# Shaping an antibody Fv against a TrfB-related DNA-binding protein

The target was a TrfB-related DNA-binding protein from an unclassified Ideonella, or possibly one domain of it: MKMTEAQFDCIAELIRSKDPARQGARLVLLHDVPNAEAARSVGVTPQSVHRATKRFVEVHERLRRLYK

The starting binder was an antibody Fv: VH: EVKLEESGGGLVQPGGSMKLSCVASGFTSKYYAMNWVRQSPEKGLEWVAEIPDPLNPRVTYYAESVKGRFTISSDKSKRSVYLQMNNLRAEDTGIYFCSLRLKGHEYWGQGTLVTVSS VL: QAVVTQESALTTSPGETVTLTCRSSTGAITEYDDANWVQEKPDHLFTGLIGGTSNRMPGVPARFSGSLIGDKAALTITGAQTDDEAIYFCALAYENDYVFGGGTKLTVL

Predicted complex (target, then binder):
Amino acid sequence: MKMTEAQFDCIAELIRSKDPARQGARLVLLHDVPNAEAARSVGVTPQSVHRATKRFVEVHERLRRLYK
Amino acid sequence: EVKLEESGGGLVQPGGSMKLSCVASGFTSKYYAMNWVRQSPEKGLEWVAEIPDPLNPRVTYYAESVKGRFTISSDKSKRSVYLQMNNLRAEDTGIYFCSLRLKGHEYWGQGTLVTVSS
Amino acid sequence: QAVVTQESALTTSPGETVTLTCRSSTGAITEYDDANWVQEKPDHLFTGLIGGTSNRMPGVPARFSGSLIGDKAALTITGAQTDDEAIYFCALAYENDYVFGGGTKLTVL
Repeated sequence: MKMTEAQFDCIAELIRSKDPARQGARLVLLHDVPNAEAARSVGVTPQSVHRATKRFVEVHERLRRLYK
Repeated sequence: EVKLEESGGGLVQPGGSMKLSCVASGFTSKYYAMNWVRQSPEKGLEWVAEIPDPLNPRVTYYAESVKGRFTISSDKSKRSVYLQMNNLRAEDTGIYFCSLRLKGHEYWGQGTLVTVSS
Repeated sequence: QAVVTQESALTTSPGETVTLTCRSSTGAITEYDDANWVQEKPDHLFTGLIGGTSNRMPGVPARFSGSLIGDKAALTITGAQTDDEAIYFCALAYENDYVFGGGTKLTVL
């Protein structure tokens, strides 16, 4: 499942996601960076990035079901 | 095809300095991590330094054994990474490889030999 | 300071399935971690095989697979070939460090 930059930014505003975890999630979900590598890139724990990506994916899937 | 080419190795006396270079090509993503890894007869494969994100702000990591002596830097426009090595010791002797992680895939160069000998 | 531990040597035969393991001194290797596998052949020819624990690099034969088994990362070669005789390194990322294991020398007889 692949979300666009615009979808990502919209979801980030809706869930009030903030850097550095937001940027970690962007790397994973939009740019195919593995979770631990993304965490190192932005200076947070792998669990922080995983929690962030999980939230983005959950919201994305809920919105997809609501609108299609 | 992703390609990496290291250069700059050679013979140097203890206490000396040396700068290694690596040029990466064959990819278009701006999200990649660049690393230096060395292989020595005594210690096998040892990670040295990393730039995990060439975008702003830059985060760098160093092995404890090289902190304060080595500096990793990059030139994103040239897709190049550098390793400035100062105050070299005999234990720094080895083959130095550039490696690139791109979308979780790791690519390696051919290595450049650094010999620190009195 | 983290240590990554691998079998020092393993022997297998053509056609057999062999599993190499990778253990972290800091605890279990989990789905939040990335284990990377690299093959070394003579002379100092390094080829990445697996990244992100299970993602095979393009061009790497399908007989190579990466996974988590219990608390360890694993590289499995299903149907080993004589050309697979090599040294295999595991690497793990930590907060401020990146650590290679000592490597496993795989002999295929």

All structures and effects on binding described here were inferred by computation, and none was observed experimentally. Residues are numbered sequentially along each chain. Those marked VH or VL belong to the binder, and all others to the target.

The site was largely helical and centred on Glu37 and Arg40. In the starting model, VH Arg101 formed a salt bridge with Glu37 and VH Glu50 with Arg40, which also made hydrogen bonds with VH Tyr61 and the backbone of CDR-L3. Around this centre, VH Tyr31 rested on Leu27 and His31, VH Lys103 on Asp32, and VL Tyr32 on Gln47 and His50. Each candidate was built from, and compared with, the best design so far, called the baseline.

## The charged centre and its surroundings

The first candidate, VH T28S with VH H105F, ranked lower than the starting design. Neither VH Thr28 in CDR-H1 nor VH His105 in CDR-H3 had kept a stable contact with the target, and the mutant could not be placed reliably, so the contacts did not explain the loss.

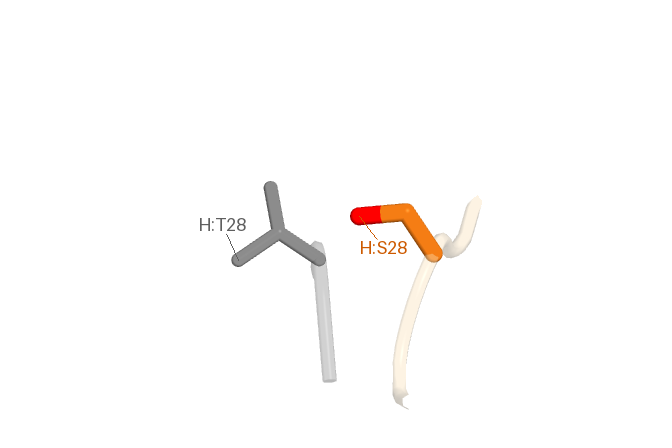
VH T28S is shown with no target residue near enough to draw; in close-ups the old side chain is gray, the new one orange and target residues blue. Dashes in these pictures mark polar contacts in a single prediction; a bond that most other predictions lack is treated as absent in the text.

Pairing VH E50W with VL G52M was predicted to weaken binding. VH Glu50 in CDR-H2 had supplied a counter-charge for Arg40, which tryptophan cannot do, and VL Gly52 in CDR-L2 had only grazed Pro34. No dependable complex emerged, leaving lost charge pairing and added bulk as possible causes.

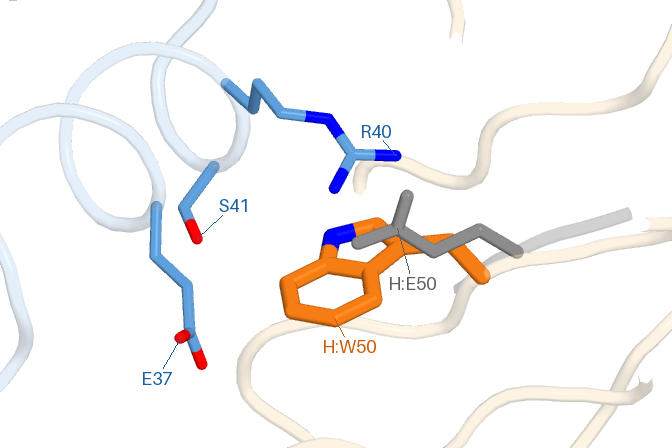
VH E50W is shown with target Glu37, Arg40 and Ser41.

A candidate carrying VH Y31H, P52D and R101K came out behind in the prediction. The original residues had spanned the VH side of the interface, with tyrosine against Leu27 and His31, proline against Arg40 and Ser41, and arginine against Glu37. Lysine preserved the charge but lacked arginine's broad hydrogen-bonding group. The new binding geometry was uncertain, and no mutation could be singled out.

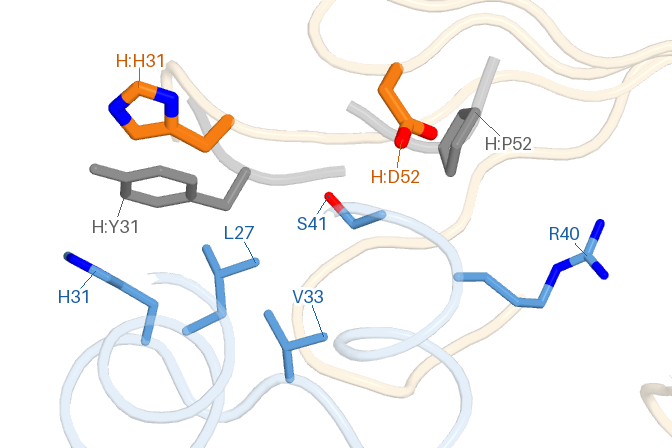
VH Y31H and P52D are laid onto the earlier design's pose, beside target Leu27, His31, Val33, Arg40 and Ser41.

With VL A93L and E95S, both in CDR-L3, the Fv was predicted to bind better and became the baseline. VL Ala93 had scarcely reached Arg40, whereas leucine lay against Ala36, Glu37 and Arg40. The carbon stems of charged side chains offer a nonpolar surface, which plausibly suited leucine. VL position 95 remained at the fringe of Arg40, although removing its charge may also have mattered.

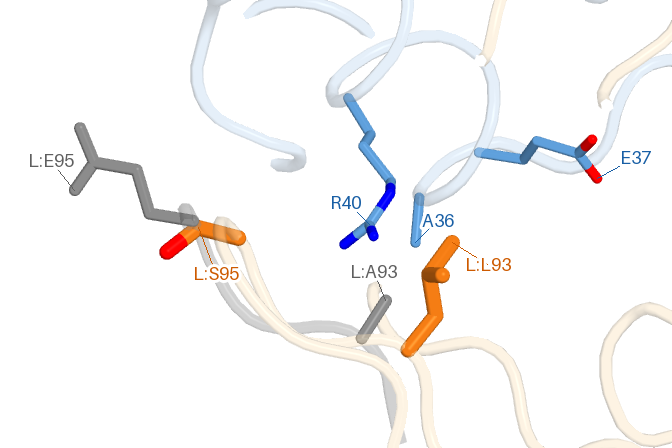
VL A93L and E95S are shown with target Ala36, Glu37 and Arg40.

The combination of VH Y31P, VH R101S and VL G52A was less likely to bind, by the model. It removed the ring covering Leu27 and His31 and the charge paired with Glu37, while adding a methyl group near Pro34. Either removal could have been costly, but the complex was too uncertain to show new contacts.

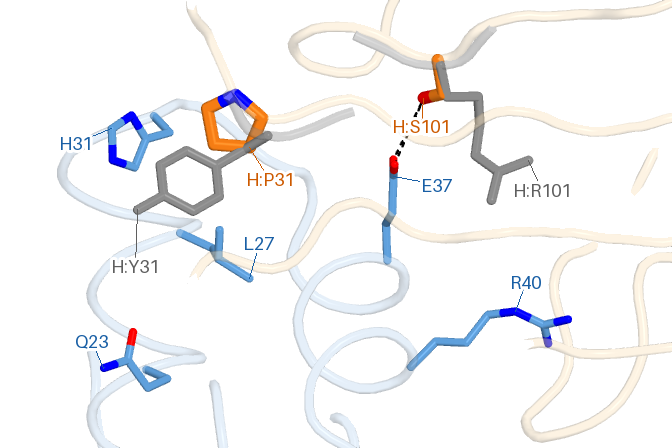
VH Y31P and R101S are shown with target Gln23, Leu27, His31, Glu37 and Arg40.

VH Y31G together with VH E50K ranked far lower. Glycine left no side chain to meet Leu27 and His31, and lysine put a positive charge where glutamate had paired with Arg40. Lost packing combined with repulsion was a reasonable reading, although the model settled on no clear arrangement.

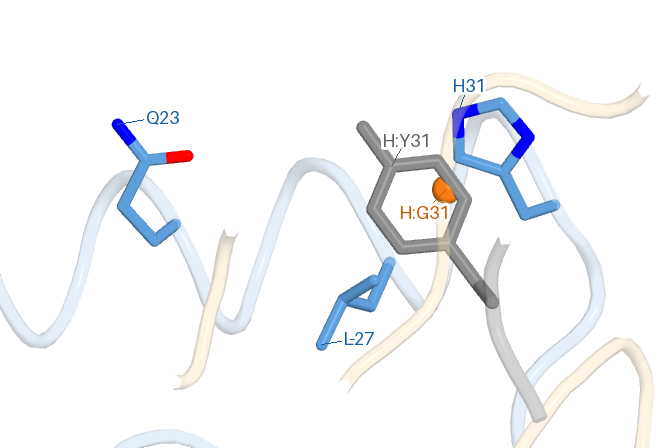
VH Y31G is shown with target Gln23, Leu27 and His31.

## The flanks under CDR-H2 and CDR-L1

A candidate combining VH P52D, VL Y32F and VL N55K came out ahead in the prediction and was carried forward. VL Phe32 kept the contacts with Gln47 and His50 and added Pro46, a good nonpolar partner for an aromatic ring. VH Asp52 gave up proline's contact with Ser41, and VL Lys55 just reached Asp32. Elsewhere, VH Leu55 settled against Gln23 and Leu27 and VH Asn56 bonded to the Ser41 backbone, while VH Tyr61 and VL Asp97 lost their hydrogen bonds to Arg40. Better packing on the flanks may have outweighed these losses. VH P52D had also appeared in a lower-ranked candidate, so its own effect remained unclear.

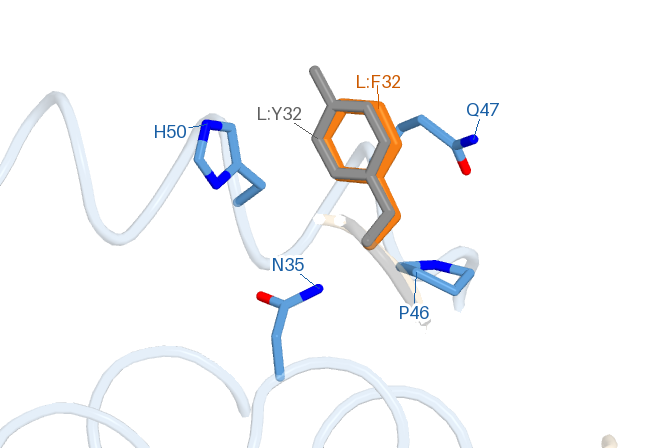
VL Y32F is shown with target Asn35, Pro46, Gln47 and His50.

Introducing VH L55Q with the reversion VL K55N was predicted to weaken binding. VH Leu55 had lain against Gln23 and Leu27, with a backbone hydrogen bond to Ser41, but glutamine only brushed Gln23. VL Asn55 lost the marginal contact with Asp32, although VH Lys103 gained a salt bridge there. The result suggested that the surface near Leu27 preferred a hydrophobic partner.

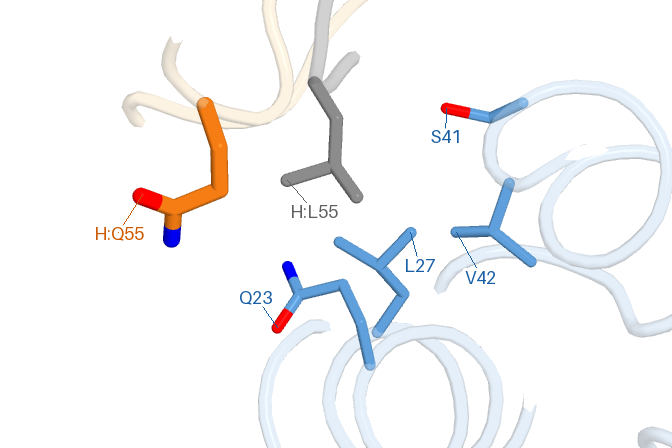
VH L55Q is shown with target Gln23, Leu27, Ser41 and Val42.

The candidate with VH L55T, VH G104N and VL S95N came out far behind. The shorter VH Thr55 had no lasting contact, and the hydrogen bonds from VH Asn56 to Ser41 and from VL Asp34 to Glu37 disappeared. VH Asn104 met Pro34 more fully than glycine had, while VL Asn95 stayed peripheral. This again pointed to the value of VH Leu55, without isolating it.

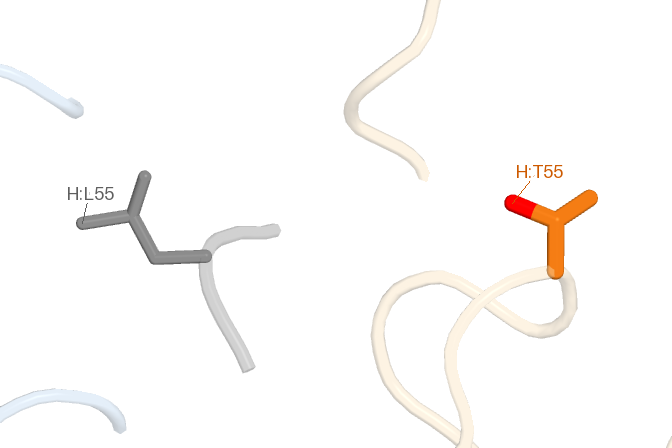
VH L55T is shown with the old binder laid onto the new pose and no target residue near enough to draw.

VH P54L with VL A35V ranked higher, and both mutations entered the baseline. Where VH Pro54 had only skimmed Glu37 and Ser41, leucine reached across Leu27, Val33 and Glu37. Neighbouring VH Leu55 added packing against Ser41 and Val42, and VH Asp52 gained a hydrogen bond to Ser41 as VH Asn56 lost its own. VL position 35 stayed off the target, so wider hydrophobic coverage by CDR-H2 was the likelier explanation.

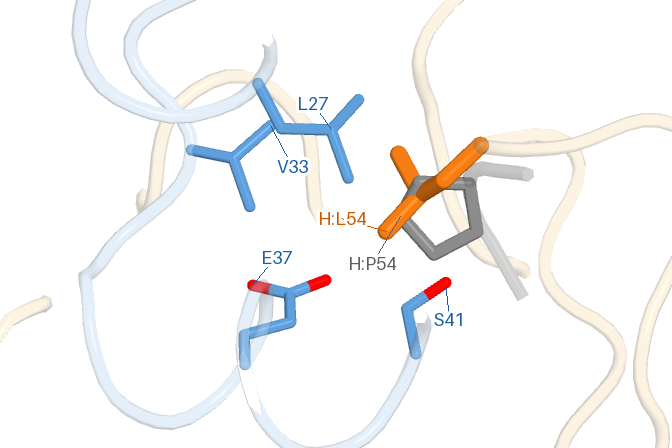
VH P54L is shown with target Leu27, Val33, Glu37 and Ser41.

An Fv bearing VH K103I and VL F32N was predicted to bind far worse. Isoleucine removed a positive charge beside Asp32, and the small, polar asparagine replaced the ring that had covered Pro46, Gln47 and His50. Both were plausible liabilities, but no trustworthy placement was obtained from which to judge them.

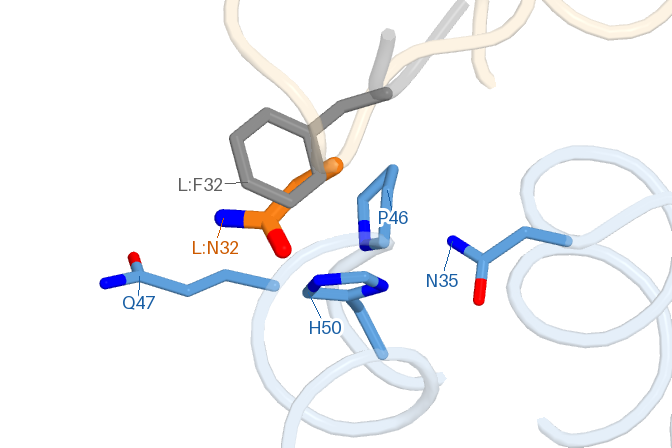
VL F32N is shown with target Asn35, Pro46, Gln47 and His50.

VH Y31D and VL F32D made the next candidate far less likely to bind, by the model. VH Asp31 hydrogen-bonded to His31 but left Leu27, as did VH Leu54. VL Asp32 still touched Pro46, Gln47 and His50 and added a backbone hydrogen bond to Asn35. The new polar contacts apparently could not replace aromatic surface, perhaps because partly burying a carboxylate means stripping it of water.

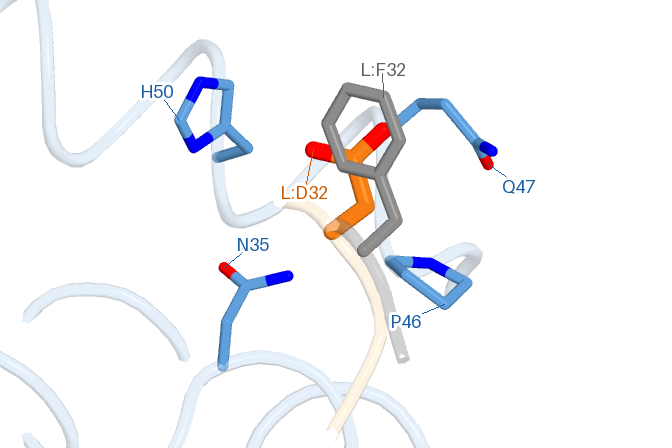
VL F32D is shown with target Asn35, Pro46, Gln47 and His50.

Combining VH G104R with VL F32L gave a candidate that ranked lower. VL Leu32 held Gln47 and His50 but lost Pro46, suggesting that a flat ring fitted this patch better than a branched chain. VH Arg104 leaned on Pro34, VH Asp52 traded its hydrogen bond with Ser41 for a salt bridge with Arg40, and VH Leu54 left Leu27. That rearrangement could also have contributed.

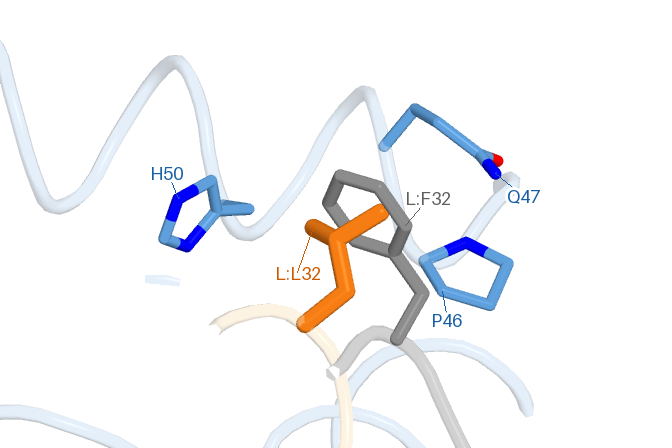
VL F32L is shown with target Pro46, Gln47 and His50.

## CDR-L3 and the surrounding loops

VL M57I with VL Y94G was predicted to strengthen binding, and the pair was retained. VL Tyr94 had no stable target contact in the baseline, whereas the backbone of glycine hydrogen-bonded to Arg40, as that of VL Asp97 did once more. VH Lys103 gained a salt bridge with Asp32, VL Leu93 exchanged Ala36 for Glu37, and VL Asp34 lost contacts with both. Glycine's flexibility may have helped CDR-L3 present its backbone to Arg40. VL position 57 lay outside the interface before and after.

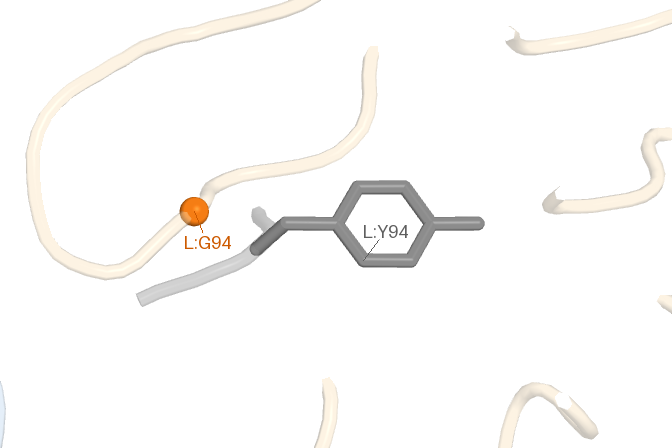
VL Y94G is shown with no target residue near enough to draw.

The candidate carrying VH R101T and VL L93T fell far behind in the prediction. VH Thr101 could not form the salt bridge and hardly reached Glu37, while VL Thr93 touched Ala36 instead of Glu37 and Arg40. The bridge from VH Lys103 to Asp32 was also lost. Shortening both side chains probably left the centre poorly covered, despite new hydrogen bonds from VL Asp34 to the target backbone.

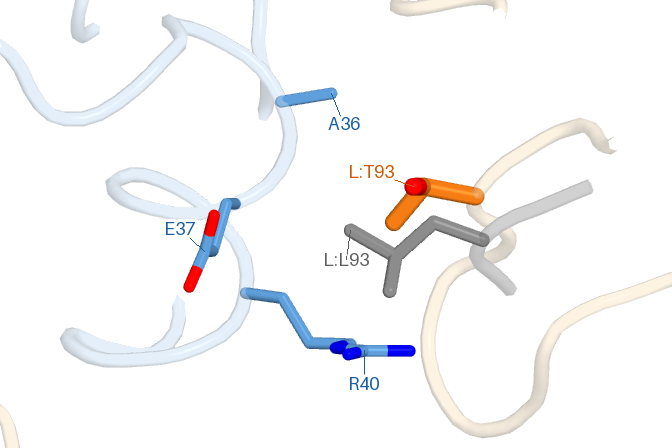
VL L93T is shown with target Ala36, Glu37 and Arg40.

With VH L54A and VL D33W, the Fv was predicted to bind worse. Alanine kept none of leucine's contacts with Leu27, Val33 and Glu37, and VH Leu55 lost its packing against Ser41 and Val42. VL Trp33 reached Pro46, whereas aspartate had only grazed Ala36, but this seemingly did not offset the loosening of CDR-H2.

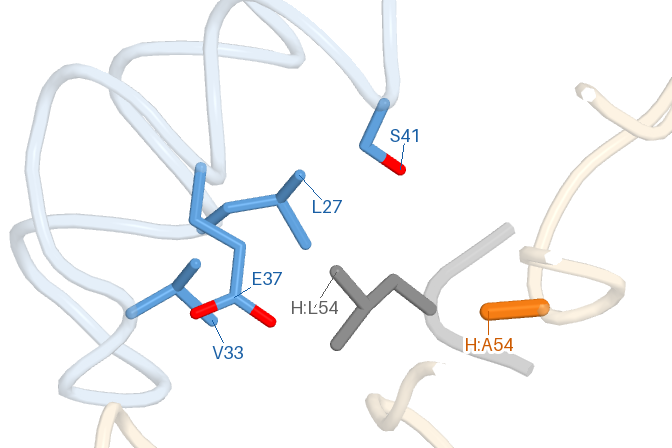
VH L54A is shown with target Leu27, Val33, Glu37 and Ser41.

VH K30T with VH R58P ranked higher and became the baseline. Neither position engaged the target before or after, and the only new contact was between VH Leu54 and Ser41. Proline may have stiffened CDR-H2, or the lower positive charge may have helped, but the contacts explained little.

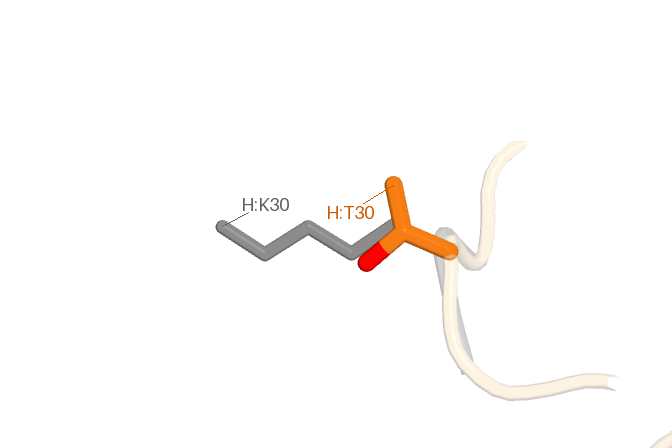
VH K30T is shown with no target residue near enough to draw.

## The interface as a whole

That candidate was the best overall, ranking far higher than the start and having a confidently predicted interface. It carried VH K30T, P52D, P54L and R58P, together with VL Y32F, A35V, N55K, M57I, A93L, Y94G and E95S.

Its sequence was: VH: EVKLEESGGGLVQPGGSMKLSCVASGFTSTYYAMNWVRQSPEKGLEWVAEIDDLLNPPVTYYAESVKGRFTISSDKSKRSVYLQMNNLRAEDTGIYFCSLRLKGHEYWGQGTLVTVSS VL: QAVVTQESALTTSPGETVTLTCRSSTGAITEFDDVNWVQEKPDHLFTGLIGGTSKRIPGVPARFSGSLIGDKAALTITGAQTDDEAIYFCALLGSNDYVFGGGTKLTVL

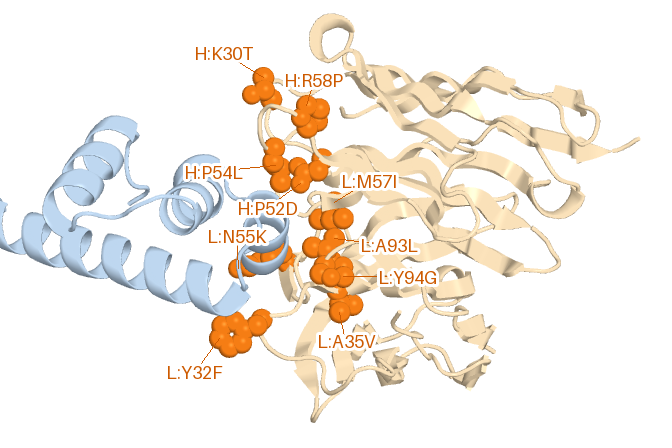
The whole final complex is shown with the target pale blue, the binder pale orange and side chains that differ from the start as orange spheres.

The predictions favored complementary charges across the site: VH Glu50 for Arg40, VH Arg101 for Glu37 and VH Lys103 for Asp32. In CDR-L3, they favored a leucine at VL 93 to cover Glu37 and Arg40, with the backbones of VL Gly94 and VL Asp97 bonding to Arg40. On the flanks, they preferred aromatic rings at VH 31, over Leu27 and His31, and at VL 32, over Pro46, Gln47 and His50. Leucines at VH 54 and 55 suited the surface formed by Gln23, Val33, Glu37, Ser41 and Val42, with VH Asp52 hydrogen-bonding to Ser41 alongside.

Because every candidate combined mutations, these preferences were inferred from patterns rather than isolated tests. Within that limit, the predictions argued against removing or reversing the central charges, shortening the interface leucines or making them polar, and exchanging the flanking rings for small or acidic residues, even when new hydrogen bonds appeared in return.